# A helical minibinder on the strands of a 10 kDa chaperonin

The starting design is a 94-residue minibinder that lays two helices and a loop across the strands of its target, the 10 kDa chaperonin from Thermomonosporaceae.

Target sequence: MAIEEIGLKQGTQTYIDKEMKIGLVGARKGNNDRPPEVALYVKDDRERDLILRPGDTFLVGNQTWRLERVDEAGVDKLGAVFARIE

Starting design: SNPDVDGYARAAKVLQKHVRAVEEAVEAGVPEEELPYDPELILGGLEALLENIEEGLEEYAGDEESVRRLRALRAKVQELIRRTRAVLERLARQ

Structure prediction before any mutation:
Amino acid sequence: MAIEEIGLKQGTQTYIDKEMKIGLVGARKGNNDRPPEVALYVKDDRERDLILRPGDTFLVGNQTWRLERVDEAGVDKLGAVFARIE
Amino acid sequence: SNPDVDGYARAAKVLQKHVRAVEEAVEAGVPEEELPYDPELILGGLEALLENIEEGLEEYAGDEESVRRLRALRAKVQELIRRTRAVLERLARQ
């Protein structure tokens, strides 16, 4: 069960720790043929970008996180919710 | 430094990488379903970034360095949008 969740709007970034951060570069809603998808920037001791779908997990340093969903975040913007997995 | 503008610059760098990879794949004849990145996701990211940059130009109007950076980023993002739409048009003709 997830203990910690964070939400990000497209084009924003946040620190996971003093030296680690994630940034939501892009997001799209799914349709009948394709699931929702995000482009995520991740910086721990390395930098990389990831393409994720809901349910996908990824590492930030030693922490495992999961993309939970893509949501509408305000009138004309999408966002994404991520959960830390124990 | 301005952390918001730093974040926009990072996002633009990532999206530029994605645009270049997709342009290269299309030029090499890679079919749409095998592209390394979804052009629709790229376009959506670029359009959201442009909105953030435009809002930043108003928010940071009194900070000349931030305005200079935001204007340069706006021009870059507008170019990337044009290039991504060209990719989409080419794919639509296949």

The binder's first helix runs over target Val25, Tyr41, Glu47 and Asp49. Its loop meets target Arg28, Arg34 and Ile51, and its second helix extends from the target's Gly26 strand toward Gln10 and Lys77. Every complex here is modeled, so every binding outcome is a prediction. We compare each candidate with its parent, the best design so far, and all substitutions are in the binder.

## Around target Gly26 and Tyr41

We begin with Leu41 to Gln, in the second helix, where leucine rests on target Gly26, Ala27, Arg28, Glu37 and Val38. Predicted binding is essentially unchanged, and the parent stays. Glutamine keeps target Gly26 and Ala27 and hydrogen-bonds to Glu37, which may offset the lost packing.

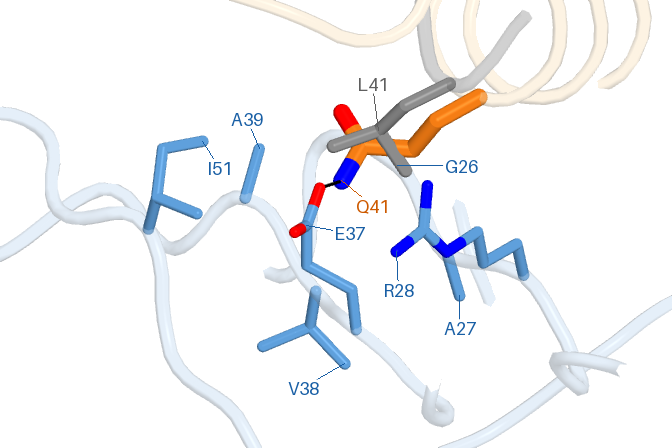
Leu41 to Gln, with the old side chain gray, the new one orange, and target residues including Gly26, Ala27 and Glu37 blue. Dashes in these pictures mark polar contacts in a single prediction; the text counts only contacts that most of the models share.

Next come Arg10 to His and Glu55 to Asp. The arginine lies against target Tyr41 and pairs with Glu47, while the glutamate pairs with target Lys77. Predicted affinity is much lower. The binder cannot be placed reliably, and we cannot separate the two substitutions.

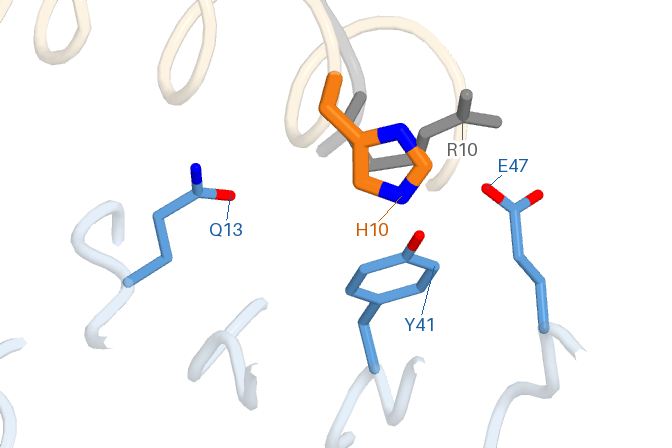
Arg10 to His, beside target Gln13, Tyr41 and Glu47.

What about Leu41 to Trp, on the patch around target Gly26 and Ala27? The predicted effect is strongly negative. No dependable arrangement emerges, perhaps because the double ring is too large for this site.

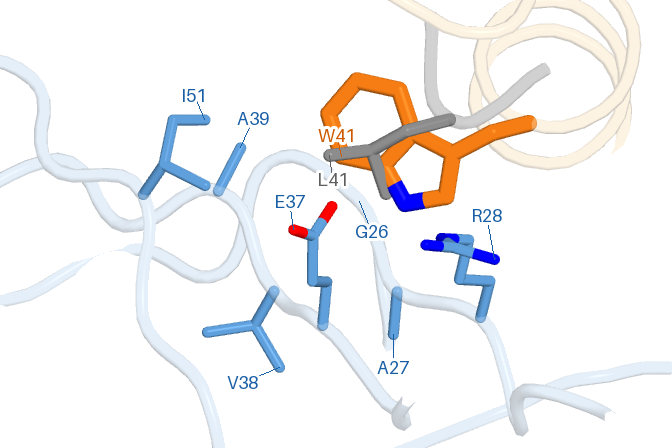
Leu41 to Trp, over target Gly26, Ala27 and Arg28.

Arg10 to Asn replaces the side chain touching target Tyr41 and Glu47. Predicted binding is stronger, and this becomes the parent. Asparagine stays against target Tyr41 and hydrogen-bonds to Gln13, while binder Lys13 takes over the salt bridge to target Glu47. A compact side chain may fit better, with its neighbor supplying the charge.

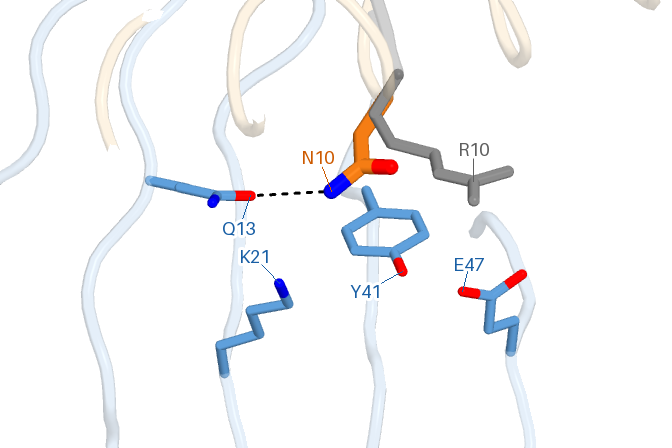
Arg10 to Asn, near target Gln13, Tyr41 and Glu47.

## Along the first helix

Val14 to Trp enlarges a residue nestled among target Val25, Tyr41 and Asp49. This candidate is expected to be a much weaker binder. Tryptophan retains only target Tyr41, and binder Ala11 and Lys13 lose target Val25 and Glu47, respectively. Its bulk probably pushes the helix away.

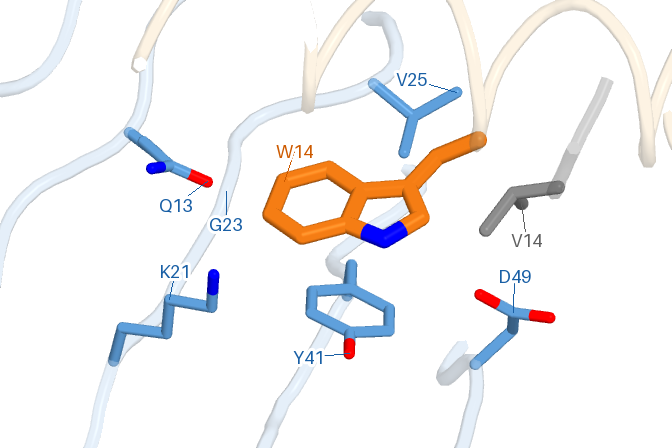
Val14 to Trp, among target Val25, Tyr41 and Asp49.

Now we combine Val14 to His, at that same site, with Asp6 to Thr, where aspartate only grazes target Gln13. Predicted affinity is lower. Threonine makes no lasting contact. Histidine keeps valine's partners and hydrogen-bonds to target Glu47 and Asp49, but binder His18 loses its own bond to that aspartate, and binder Ala11 leaves target Val25. The new bonds may come at their neighbors' expense.

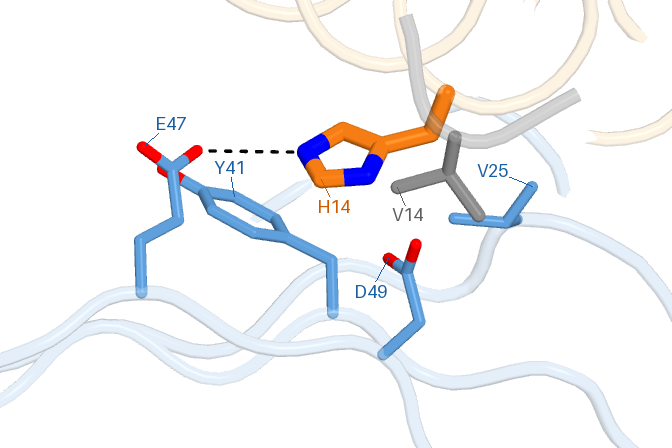
Val14 to His, with target Val25, Tyr41, Glu47 and Asp49.

His18 to Ser shortens a side chain that hydrogen-bonds to target Asp49. Predicted binding is far weaker. The model gives no trustworthy placement, though serine is plausibly too short to maintain the bond.

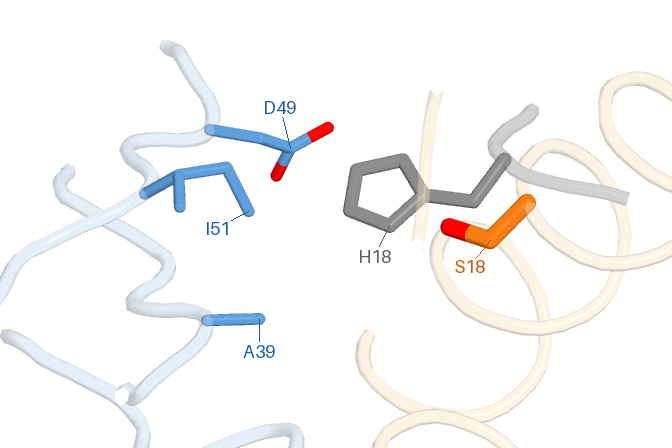
His18 to Ser, near target Ala39, Asp49 and Ile51.

With Asn10 to Thr, we alter the residue touching target Gln13 and Tyr41. The predicted effect is neutral, so asparagine stays. Threonine holds target Tyr41 without bonding to Gln13, which suggests that this hydrogen bond is dispensable.

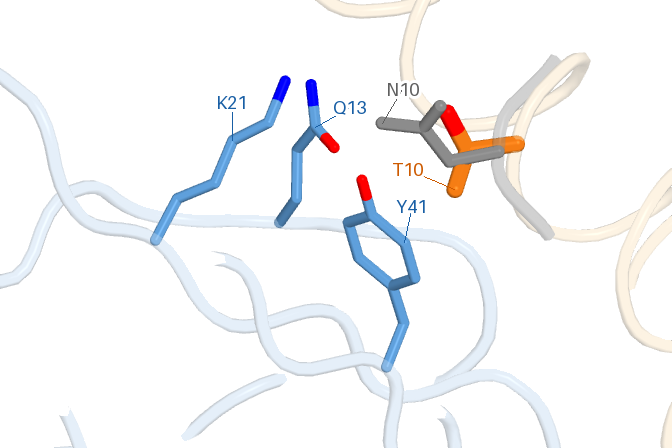
Asn10 to Thr, beside target Gln13, Lys21 and Tyr41.

Leu15 to Ile comes with Glu55 to Gln. The leucine sits on target Val25, and the glutamate forms a salt bridge with target Lys77. Predicted affinity is far lower. Isoleucine still reaches target Val25, but glutamine has no stable partner, and binder Val14 and His18 both lose target Asp49. The missing charge, the altered branching or both could be responsible.

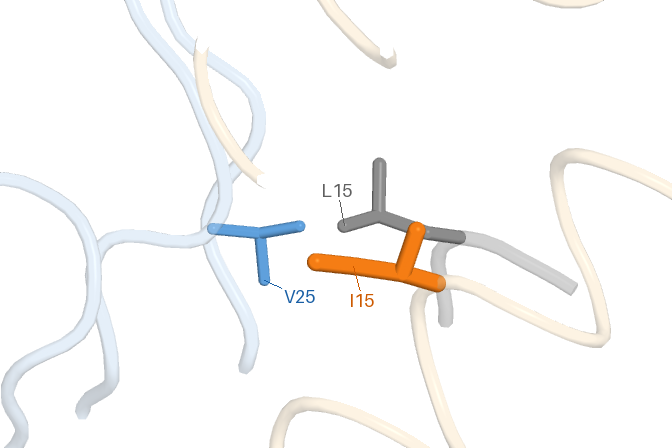
Leu15 to Ile, against target Val25.

Ala11 to Trp puts a large ring where a methyl group meets target Val25. The predicted effect is sharply negative. The complex is too uncertain to read, but there is probably little room between helix and strand.

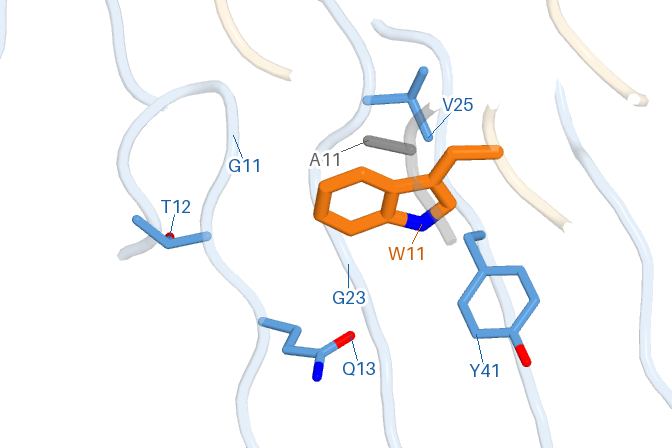
Ala11 to Trp, among target Gly11, Gln13, Gly23 and Val25.

Consider Lys17 to Arg together with Ala75 to Glu. The lysine both leans on target Asp49 and pairs with its charge, while the alanine, in the third helix, has no regular target partner. We expect a much weaker binder. Arginine keeps only the salt bridge, glutamate stays out of contact, and binder Ala11, Lys13 and Val14 all lose interactions, suggesting a shifted first helix.

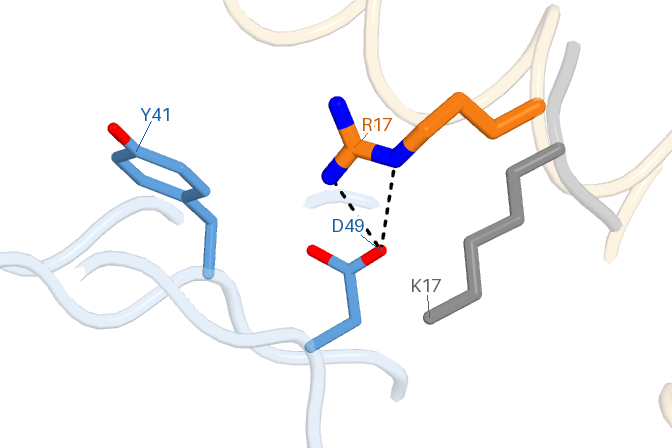
Lys17 to Arg, near target Tyr41 and Asp49.

Another pair is Ala11 to Glu, over target Val25, and Glu51 to Arg, where glutamate just brushes target Lys77. Predicted binding is weaker. The new glutamate touches target Gly11 and Val25 and hydrogen-bonds to Gln13, while arginine lies against target Asp76 and Lys77. However, binder Asn10, Lys13 and Val14 lose contacts, possibly through crowding at position 11.

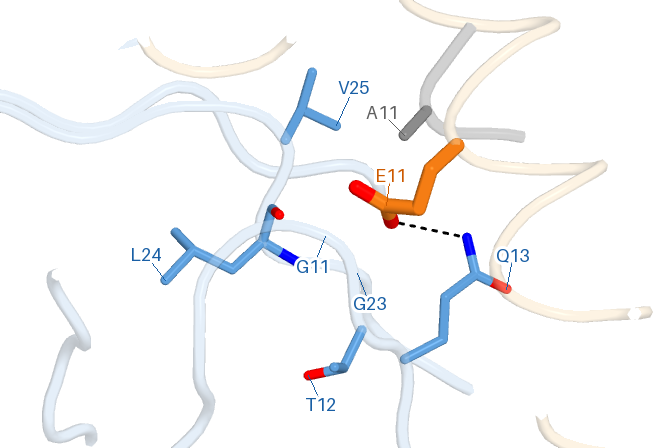
Ala11 to Glu, with target Gly11, Gln13 and Val25.

## The loop and the helices beside it

Asp38 to Met changes a loop residue that forms salt bridges with target Arg28 and Arg34, close to the like charge of target Glu37. Predicted affinity is much lower. Methionine touches both arginines, but packing apparently cannot replace charge pairing.

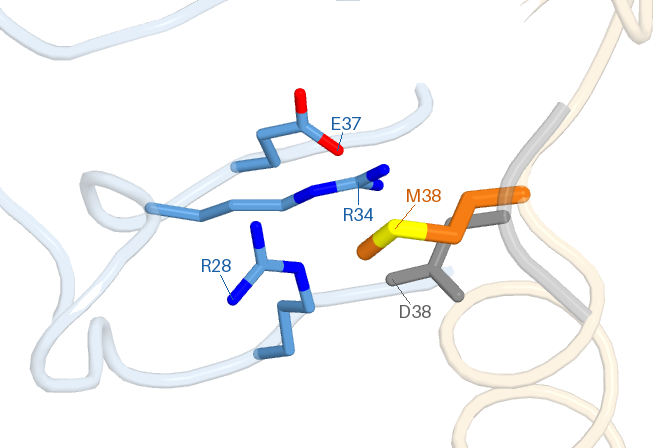
Asp38 to Met, beside target Arg28, Arg34 and Glu37.

Now take His18 to Tyr with Leu41 to Phe. The histidine bonds to target Asp49, and the leucine covers target Gly26, Ala27, Arg28 and Glu37. The predicted effect is positive, and both substitutions join Asn10 in the parent. Tyrosine preserves the hydrogen bond while settling against target Ala39, Asp49 and Ile51. Phenylalanine extends leucine's footprint to target Val38 and Ala39. The rings probably cover the strands more fully, although neither can be credited alone.

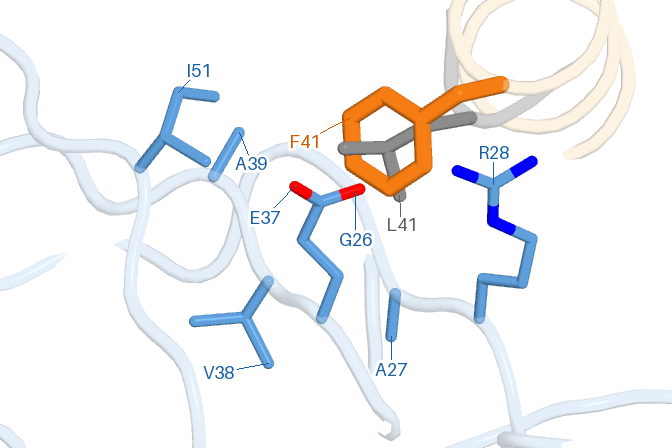
Leu41 to Phe, over target Gly26, Ala27, Val38 and Ala39.

Lys17 to Arg returns, alone and on the new parent, where lysine still lies along target Asp49 and pairs with it. Predicted binding is weaker. Again the salt bridge survives without the packing, so lysine's shape may suit this spot better.

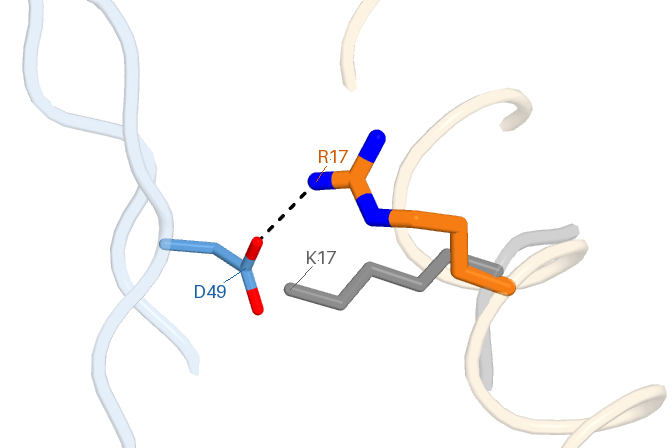
Lys17 to Arg, facing target Asp49.

Asn10 to Ile places a nonpolar side chain where asparagine meets target Gln13 and Tyr41. Predicted affinity is higher, and we carry isoleucine forward. It contacts only the tyrosine, while binder Lys17 and Ala48 lose some packing. The contacts alone do not explain the gain, but a hydrocarbon side chain may suit the aromatic ring better.

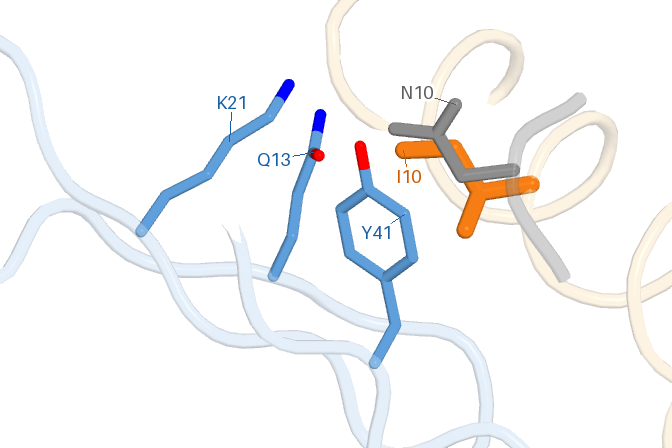
Asn10 to Ile, beside target Gln13, Lys21 and Tyr41.

## Around target Arg28 and Lys77

Ile10 to Gln and Asp38 to Glu change residues that, in this parent, touch target Tyr41 and pair with target Arg28, respectively. The candidate is expected to be a weaker binder. Glutamine keeps the tyrosine contact, and glutamate bridges target Arg28 and Arg34 but approaches the like-charged target Glu37. Binder Lys13 also loses its salt bridge. Either repulsion or the more polar position 10 could contribute.

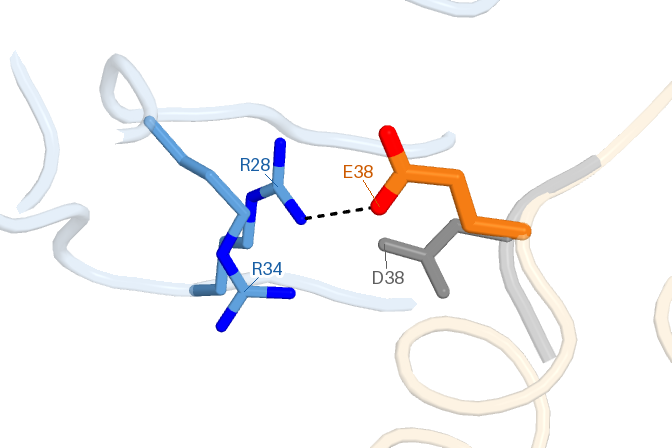
Asp38 to Glu, near target Arg28 and Arg34.

Asp38 to Lys reverses the charge paired with target Arg28. The predicted effect is negative. Lysine lies against target Arg34, probably trading attraction for repulsion.

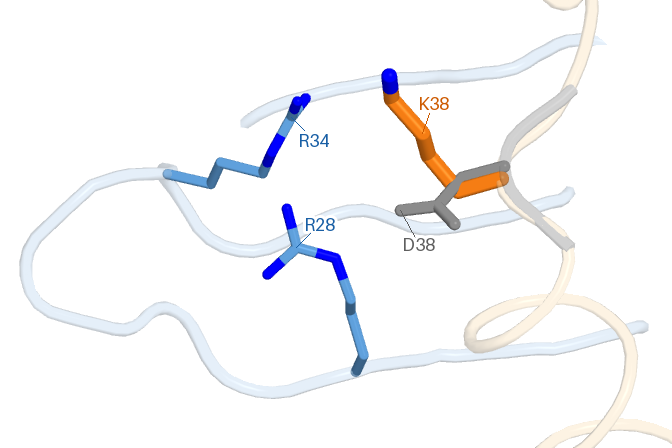
Asp38 to Lys, with target Arg28 and Arg34.

Ala11 to Thr accompanies Asn52 to Phe. The alanine touches target Val25, and the asparagine hydrogen-bonds to target Lys77 and the backbone of target Gln10. Predicted binding is much weaker. Both new residues keep the same neighbors, but phenylalanine cannot make those hydrogen bonds. That is a likely cost, though threonine's extra bulk may also matter.

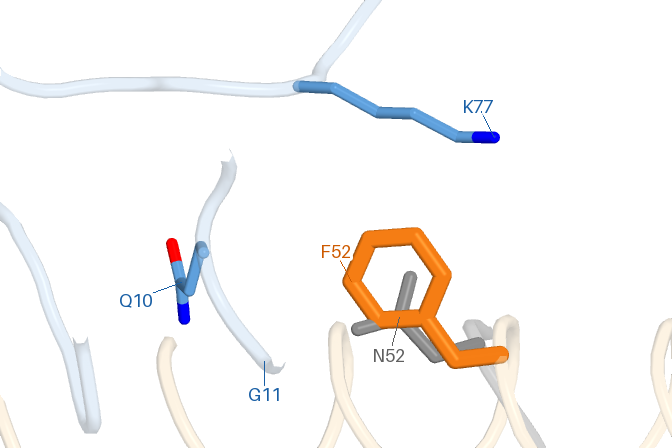
Asn52 to Phe, beside target Gln10, Gly11 and Lys77.

## The whole interface

The best design carries Arg10 to Ile, His18 to Tyr and Leu41 to Phe. Its interface is modeled with confidence, and its predicted binding is far stronger than the starting design's.

Final design: SNPDVDGYAIAAKVLQKYVRAVEEAVEAGVPEEELPYDPEFILGGLEALLENIEEGLEEYAGDEESVRRLRALRAKVQELIRRTRAVLERLARQ

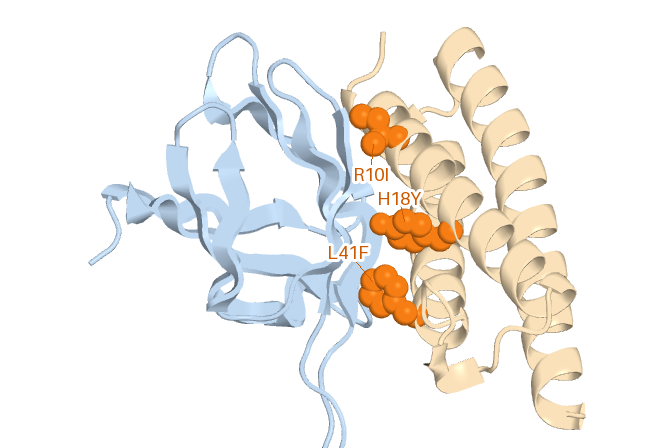
The final complex, with the target pale blue, the binder pale orange, and side chains that differ from the start as orange spheres.

So what does this target want? Along the binder's first helix, the predictions favor modestly sized nonpolar side chains: Ile10 against target Tyr41, and binder Ala11, Val14 and Leu15 around target Val25. Single aromatic rings are favored as a pair at binder positions 18 and 41, covering the surface around target Ala39 while keeping the hydrogen bond to target Asp49.

Around that core, the predictions favor matched polar partners. Binder Lys13, Lys17, Asp38 and Glu55 pair with target Glu47, Asp49, Arg28 and Lys77, respectively, and binder Asn52 bonds to target Gln10 and Lys77, although positions 52 and 55 change only in paired substitutions and position 13 is never varied.

In the binder, the predictions argue against tryptophan at 11, 14 or 41, serine at 18, arginine at 17, and losing the negative charge at 38. They favor added bulk only where it extends the packing and leaves the first helix seated.